# Single replacements in a minibinder against a kinase

The surface covered by this 63-residue minibinder was a patch of helices and loops on the target, a kinase, where charged side chains lay among aromatic and aliphatic ones.

Target sequence: MIPETFRNSPIPRDQAWLAALPAAIEERLTVWDLRPDGPVAHGSHALAIPVTRDGTPLVLRLNAPSEDVTSHVEALRFWQGRGTVLLIDADPTASAMLLERLDMHRTALDLPSDEAMAVLGVMARRLAVSAPPTARSTADLAHARASTLEAAWARQGRPFDVAFLREGEKAAETLITTSSDLAVNGDLHSAQVLAGSREPWLTVDPILLRGDIAYDLARVLWTRLDEMPDDTAITGHLDIVTDSADLPLDHARNWVVFRAVDYWLWGQANGLTEDPLRCHRLITALT

Starting binder: RKVYLEQKNGGESREKTVDLDQSDEDLEKELSKFFPKFTAEQIKQLIKDLKNYRFFYYFFFYR

Co-folded model of the target and the binder:
Amino acid sequence: MIPETFRNSPIPRDQAWLAALPAAIEERLTVWDLRPDGPVAHGSHALAIPVTRDGTPLVLRLNAPSEDVTSHVEALRFWQGRGTVLLIDADPTASAMLLERLDMHRTALDLPSDEAMAVLGVMARRLAVSAPPTARSTADLAHARASTLEAAWARQGRPFDVAFLREGEKAAETLITTSSDLAVNGDLHSAQVLAGSREPWLTVDPILLRGDIAYDLARVLWTRLDEMPDDTAITGHLDIVTDSADLPLDHARNWVVFRAVDYWLWGQANGLTEDPLRCHRLITALT
Amino acid sequence: RKVYLEQKNGGESREKTVDLDQSDEDLEKELSKFFPKFTAEQIKQLIKDLKNYRFFYYFFFYR
Repeated sequence: MIPETFRNSPIPRDQAWLAALPAAIEERLTVWDLRPDGPVAHGSHALAIPVTRDGTPLVLRLNAPSEDVTSHVEALRFWQGRGTVLLIDADPTASAMLLERLDMHRTALDLPSDEAMAVLGVMARRLAVSAPPTARSTADLAHARASTLEAAWARQGRPFDVAFLREGEKAAETLITTSSDLAVNGDLHSAQVLAGSREPWLTVDPILLRGDIAYDLARVLWTRLDEMPDDTAITGHLDIVTDSADLPLDHARNWVVFRAVDYWLWGQANGLTEDPLRCHRLITALT
Repeated sequence: RKVYLEQKNGGESREKTVDLDQSDEDLEKELSKFFPKFTAEQIKQLIKDLKNYRFFYYFFFYR
């Protein structure tokens, strides 16, 4: 059954997809021989349906077609449960995955933020095996975004002091030239990490990038930023996550600063007010 | 208990971690700012669903 908060959300969704969703659920239950096994959870654009198959607890994940399910499937197949949820089956044309059931009631958000930094740093390193050469490069991402920073800033009417823009550009210079072919989650943060039995903590929605695992530390820090009351707390949390990931502090700082400047410009362009303030706090604390 | 929220379609913030251990009144204030297009009734229902694990955060790369 589709939850009322999902059905009645004012967030714009593809109406054809919403209309087809009840039949899509029934089809997946039939094709994969699944029985519903508890309350359906959801976000804005996806359902997570607890199910059983022959007594085995699993999760049926159904995403909106606009979401890149193929990339998530490829990422989960690549890691094969090393620090990630196991992929049991997938049908990308149906935007469907069948996943190992983790403890949906316990995420790394339940940890104190400093403990979460330590846990997620270890996880970033655990995921860091040799990446497939076809995965998108963190250096190429940095190059592409850095080349547009000043033009975007100018086009928006210079929304913040040029000194912040220059810090982002300076940070990017080292990131573009860094050579590494390690697998990077691409979206690591406390809420992506659920308690499991195979490993204490497992990621559920990896993207899979190739390059510098320090890329992920920006979102690891960002997600807990509201719990960090001052600059000392921010730098202390960055110290913990970089130490647990066995990464140089200056390198991690460059990724956080660069991504904060880039996100600030994106937030301004999209009419956000609070996220730009968070970006300002991060850059100030780290520069 | 904390939850992580993200929305794709603007608002005062795109991403936020919310502590469910605060009062319903404080939660309503905080969530109304994050979801400015939600009615008060939708906010109250969202709080009930979050406390009952009916809402997980859907989350994506901003690029």

Every structure and binding outcome here came from prediction, and none was measured. Each variant carried one replacement in the binder and was compared with the baseline, the best design up to that point.

## 1. D49→E

D49→E was predicted to be affinity-neutral. In the binder's second helix, D49 had hydrogen-bonded to and packed against target T5. The longer glutamate only grazed target T5, N8, S9 and P10, and the binder shifted, losing the bond from its Q42 to the backbone of target N8. Neither hydrogen bond appeared essential in this design.

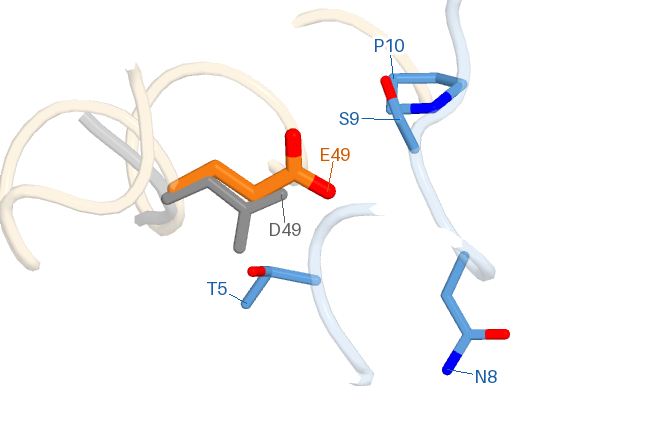
D49→E near target T5, N8, S9 and P10, with the old binder laid onto the new pose, the old side chain gray, the new one orange and target residues blue. Here and below, any dashes link polar atoms that lie close in one sampled model; the discussion ignores those that don't recur across predictions.

## 2. R14→W

The R14→W variant was expected to bind about as well as the baseline. R14, on the binder's second strand, had packed against target W266 and L272. Tryptophan kept the W266 contact and a backbone hydrogen bond to target D275, but let go of L272. Its broad ring may have been a fair substitute for arginine's long stem.

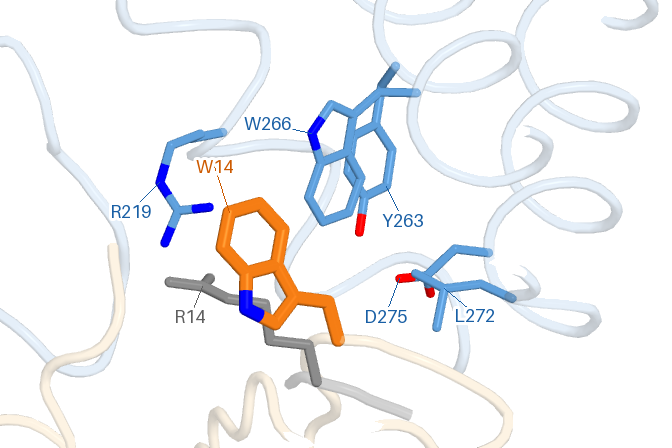
R14→W with target R219, Y263, W266, L272 and D275.

## 3. Y53→L

The binder bearing Y53→L performed like the baseline in the predictions. The loop tyrosine had rested on target H105, whereas leucine met target T5 and H42 in a shifted pose. One set of packing partners seemed to have been traded for another of similar worth.

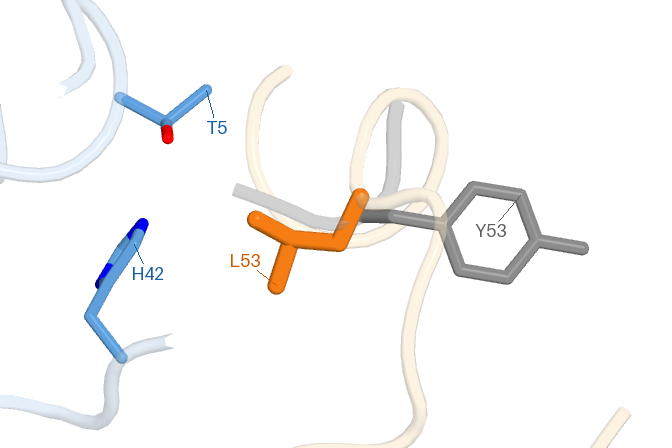
Y53→L beside target T5 and H42, with the old binder laid onto the new pose.

## 4. V3→S

V3→S was computed to reduce affinity. V3, on the binder's first strand, had only brushed target L109, and the serine variant could not be placed on the target with confidence. So faint a contact did not explain the loss. Valine favors strands, so a small polar substitute may have unsettled the binder's own fold.

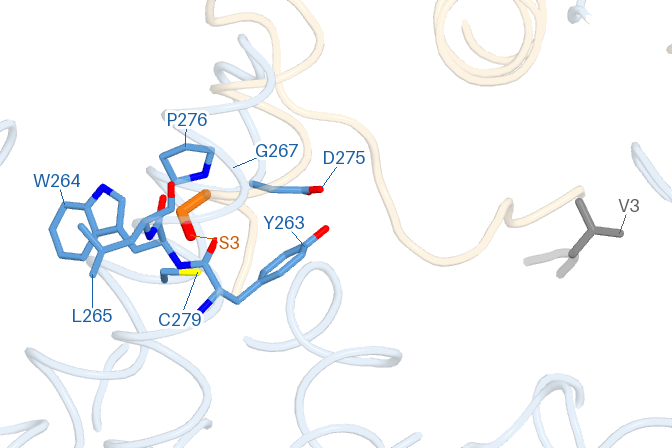
V3→S, with the variant laid onto the earlier design's pose and target Y263, W264, L265, G267, D275, P276 and C279 drawn.

## 5. Y4→L

The Y4→L variant was predicted to bind more avidly than the baseline. On the binder's first strand, Y4 had packed against target H189, A191 and T223 and hydrogen-bonded to R219. Leucine retained only the H189 and A191 contacts, and the pose shifted. The lost contacts could not account for a gain, but a smaller nonpolar side chain may have let the strand settle more comfortably. This variant became the baseline.

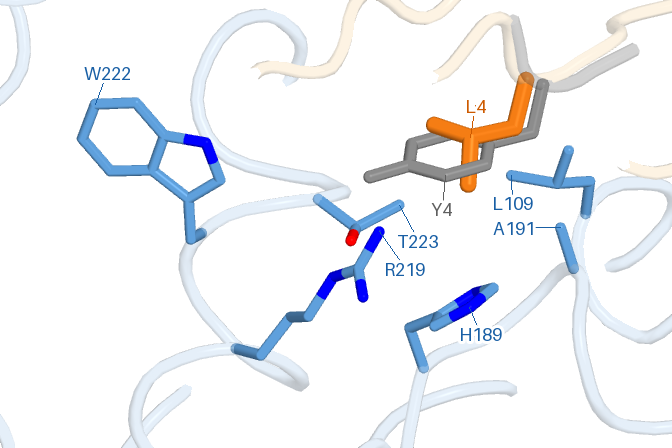
Y4→L with target L109, H189, A191, R219, W222 and T223.

## 6. F60→V

In the modelling, the binder bearing F60→V matched the baseline. F60, in the binder's C-terminal loop, had skimmed target S44, and valine was just as loosely associated with target I11 and H45. The ring apparently contributed little. A new salt bridge between binder K16 and target D226 brought no net benefit.

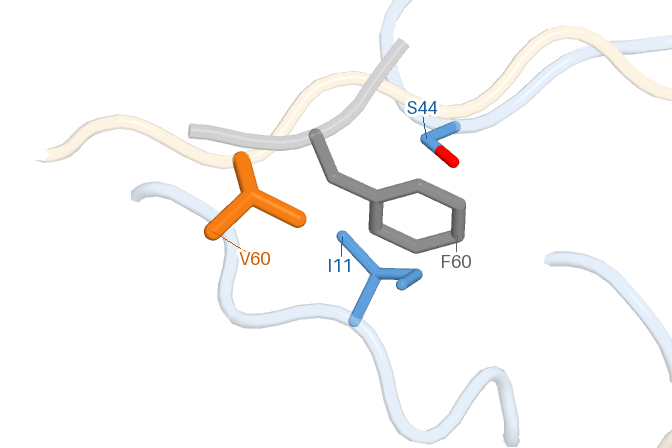
F60→V near target I11 and S44.

## 7. R14→Y

The prediction for R14→Y was reduced affinity. Arginine had lain against target W266 and L272, while the tyrosine variant yielded no reliable pose from which to read new contacts. Tryptophan had been tolerated on the earlier baseline, so neither losing the charge nor adding a ring was a sufficient explanation.

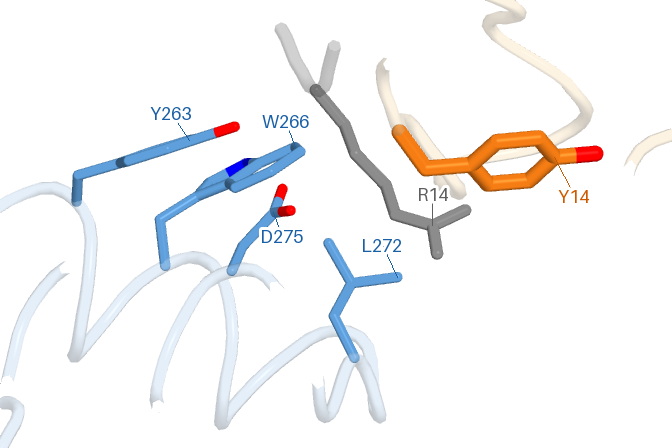
R14→Y with target Y263, W266, L272 and D275.

## 8. Y62→T

The Y62→T variant was expected to bind about as avidly as the baseline. Neither residue made lasting contact with the target from this penultimate position, which probably explained why a large ring could give way to a small polar side chain.

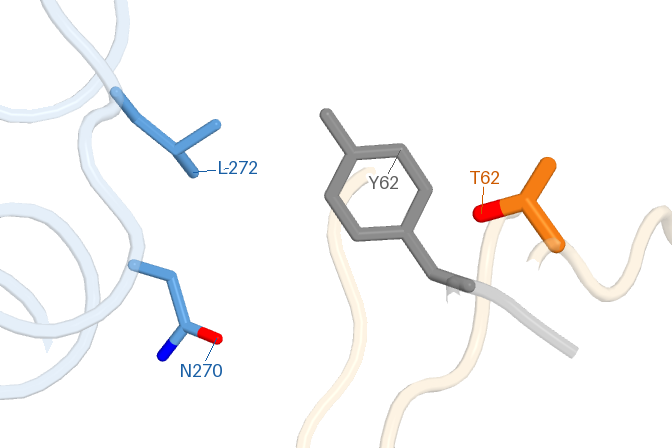
Y62→T with target N270 and L272.

## 9. F61→Y

The binder bearing F61→Y was modelled as level with the baseline. F61, in the same loop, had no consistent target partner in the baseline. Tyrosine, which differs only by a hydroxyl, packed against target H45, but this peripheral contact seemed to add little.

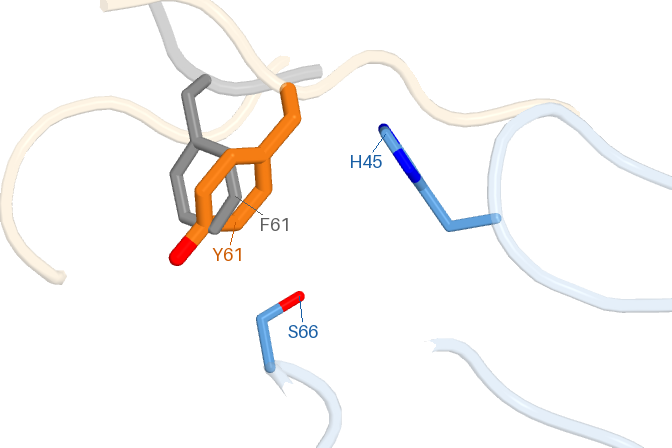
F61→Y with target H45 and S66.

## 10. Y53→Q

Y53→Q was computed to be affinity-neutral. By this stage the tyrosine only grazed target H105. Glutamine hydrogen-bonded to target T5 and H42 and packed on the latter, while binder Y57 gained a bond to target D205. Hydrogen bonds at an exposed site must compete with water, which may have limited their value.

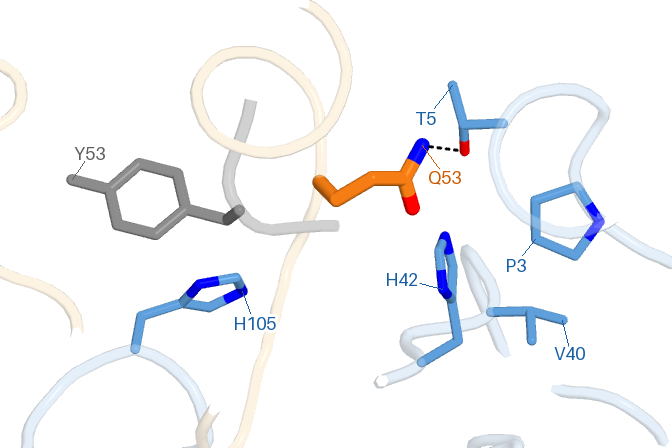
Y53→Q with target P3, T5, V40, H42 and H105.

## 11. Q45→Y

The Q45→Y variant was predicted to bind much as the baseline did. On the binder's second helix, tyrosine turned a glancing contact with target T5 into real packing. The pose shifted, bringing binder R54 against target P39 and binder Y57 against target S44. The extra contacts did not translate into an advantage, so Y4→L remained the only replacement carried forward.

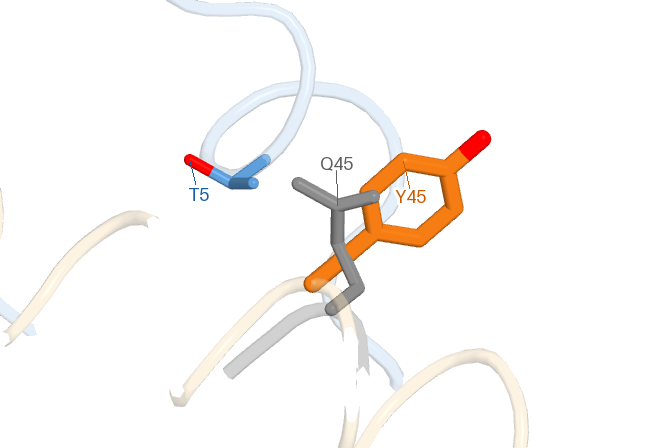
Q45→Y beside target T5.

## 12. E15→D

The binder bearing E15→D outperformed the baseline in the predictions. On the binder's second strand, E15 had formed a salt bridge with target R219, packed on W222 and T223, and hydrogen-bonded to T223. Aspartate gave up the packing, kept the bridge and the T223 bond, and added a bond from its backbone to W222.

The pose shifted too: binder N9 reached target W266, and binder K16 paired with target D226, although binder E30 also came near that like charge. The shorter acid may have drawn the strand into a better fit while preserving the charge pair. E15→D joined the baseline.

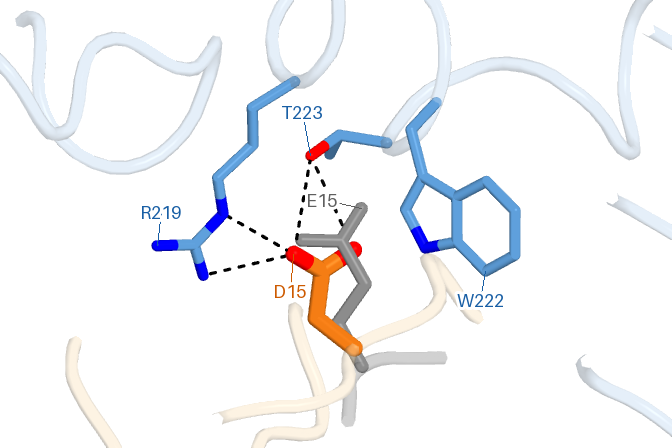
E15→D with target R219, W222 and T223.

## 13. D49→E

On the updated baseline, D49→E was predicted to reduce affinity. Aspartate had packed on target T5. Glutamate packed on target T5, S9 and H42, hydrogen-bonded to S9 and formed a salt bridge with target R13. However, binder Y53 lost its bond to the backbone of target V40, and binder F55 came away from target P39.

The longer side chain may have gained its partners at the neighboring loop's expense. Since the same replacement had been neutral in the starting design, its cost seemed to depend on the surrounding pose.

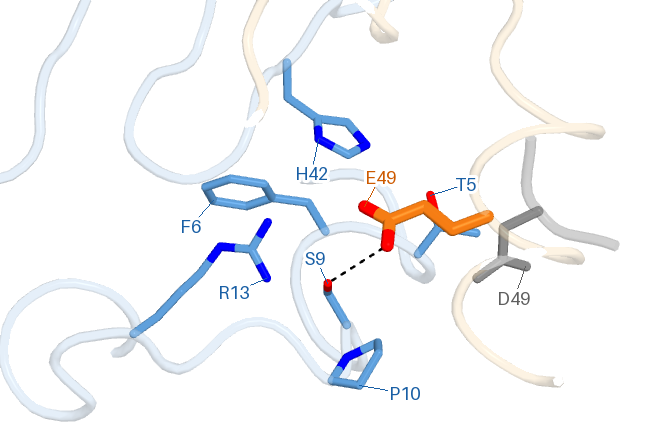
D49→E with target T5, F6, S9, P10, R13 and H42.

## 14. N9→I

The N9→I variant was expected to bind more avidly than the baseline. On the binder's first strand, N9 had packed on target W266 and hydrogen-bonded to N270. Isoleucine lost that bond but packed against W266, N270 and L272, and its backbone hydrogen-bonded to W266. A branched, strand-favoring hydrocarbon plausibly suited this tryptophan and leucine patch better than an amide did. N9→I was carried forward.

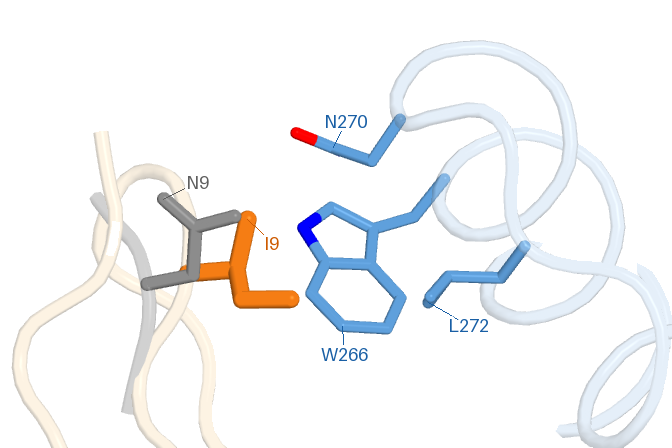
N9→I with target W266, N270 and L272.

## 15. R14→H

The binder bearing R14→H was computed to underperform the baseline. Arginine now formed a salt bridge with target D275, besides packing on it, W266 and L272. Histidine kept the W266 and L272 contacts but offered D275 only a hydrogen bond, and binder D15 lost its bond to target T223.

The missing bridge may have mattered in this pose, although tryptophan had managed without a charge earlier. Across the position, arginine and tryptophan may simply have fitted better than histidine or tyrosine.

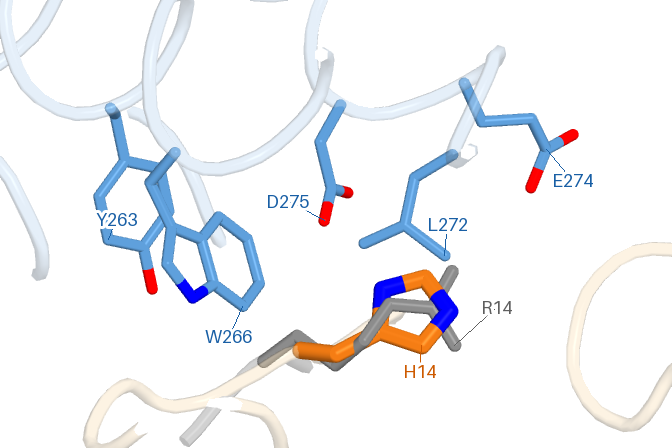
R14→H with target Y263, W266, L272, E274 and D275.

## 16. Q45→K

Q45→K was modelled as affinity-neutral. Glutamine had no persistent target contact in this baseline. In a shifted pose, lysine formed a salt bridge with target E4 and packed on target N8 and P10. As with tyrosine here, new contacts near the target's N-terminus appeared to be worth little.

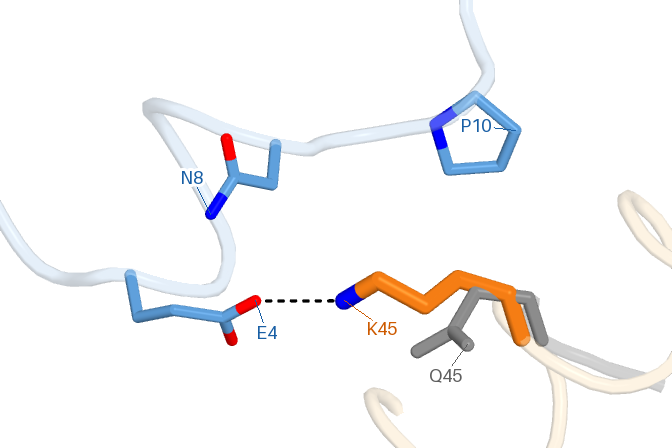
Q45→K with target E4, N8 and P10.

## The resulting design

The best design was Y4→L + E15→D + N9→I. It was predicted to bind far better than the starting binder, with a confidently modelled interface.

Final binder: RKVLLEQKIGGESRDKTVDLDQSDEDLEKELSKFFPKFTAEQIKQLIKDLKNYRFFYYFFFYR

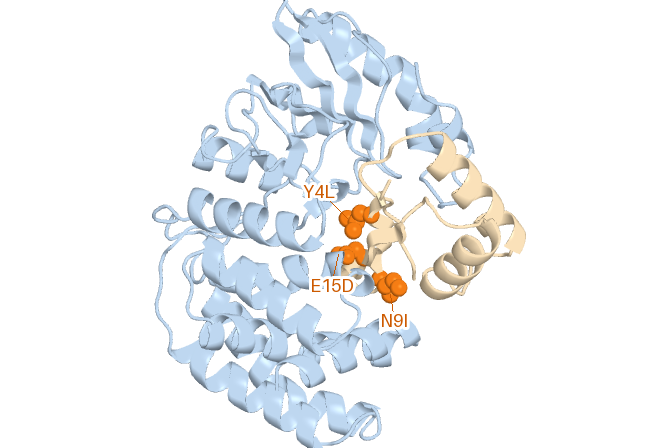
The whole final complex, with the target pale blue, the binder pale orange and side chains that differ from the start as orange spheres.

## What the target wanted from a binder

The predictions favored careful fitting of the binder's two strands, where every improvement arose. Position 4 preferred leucine to tyrosine beside target A191. Position 9 preferred nonpolar isoleucine against target W266 and L272, and position 15 a short acid reaching target R219 and T223. Arginine at 14 was worth keeping for its packing and its charge pair with target D275. Binder K2, E6, K8 and K16 also formed salt bridges, with target E227, R219, E67 and D226/E274 respectively, but their importance went untested.

The binder's second helix and C-terminal loop were more permissive. Aromatic residues 53, 55 and 56 lay against target H42, yet the replacements tried at 45, 53 and 60 to 62 left predicted binding about the same. The predictions argued against serine at 3, tyrosine or histidine at 14 and, in the later pose, glutamate at 49. Overall, they favored side chains of suitable size and character along the strands over additional contacts at the rim.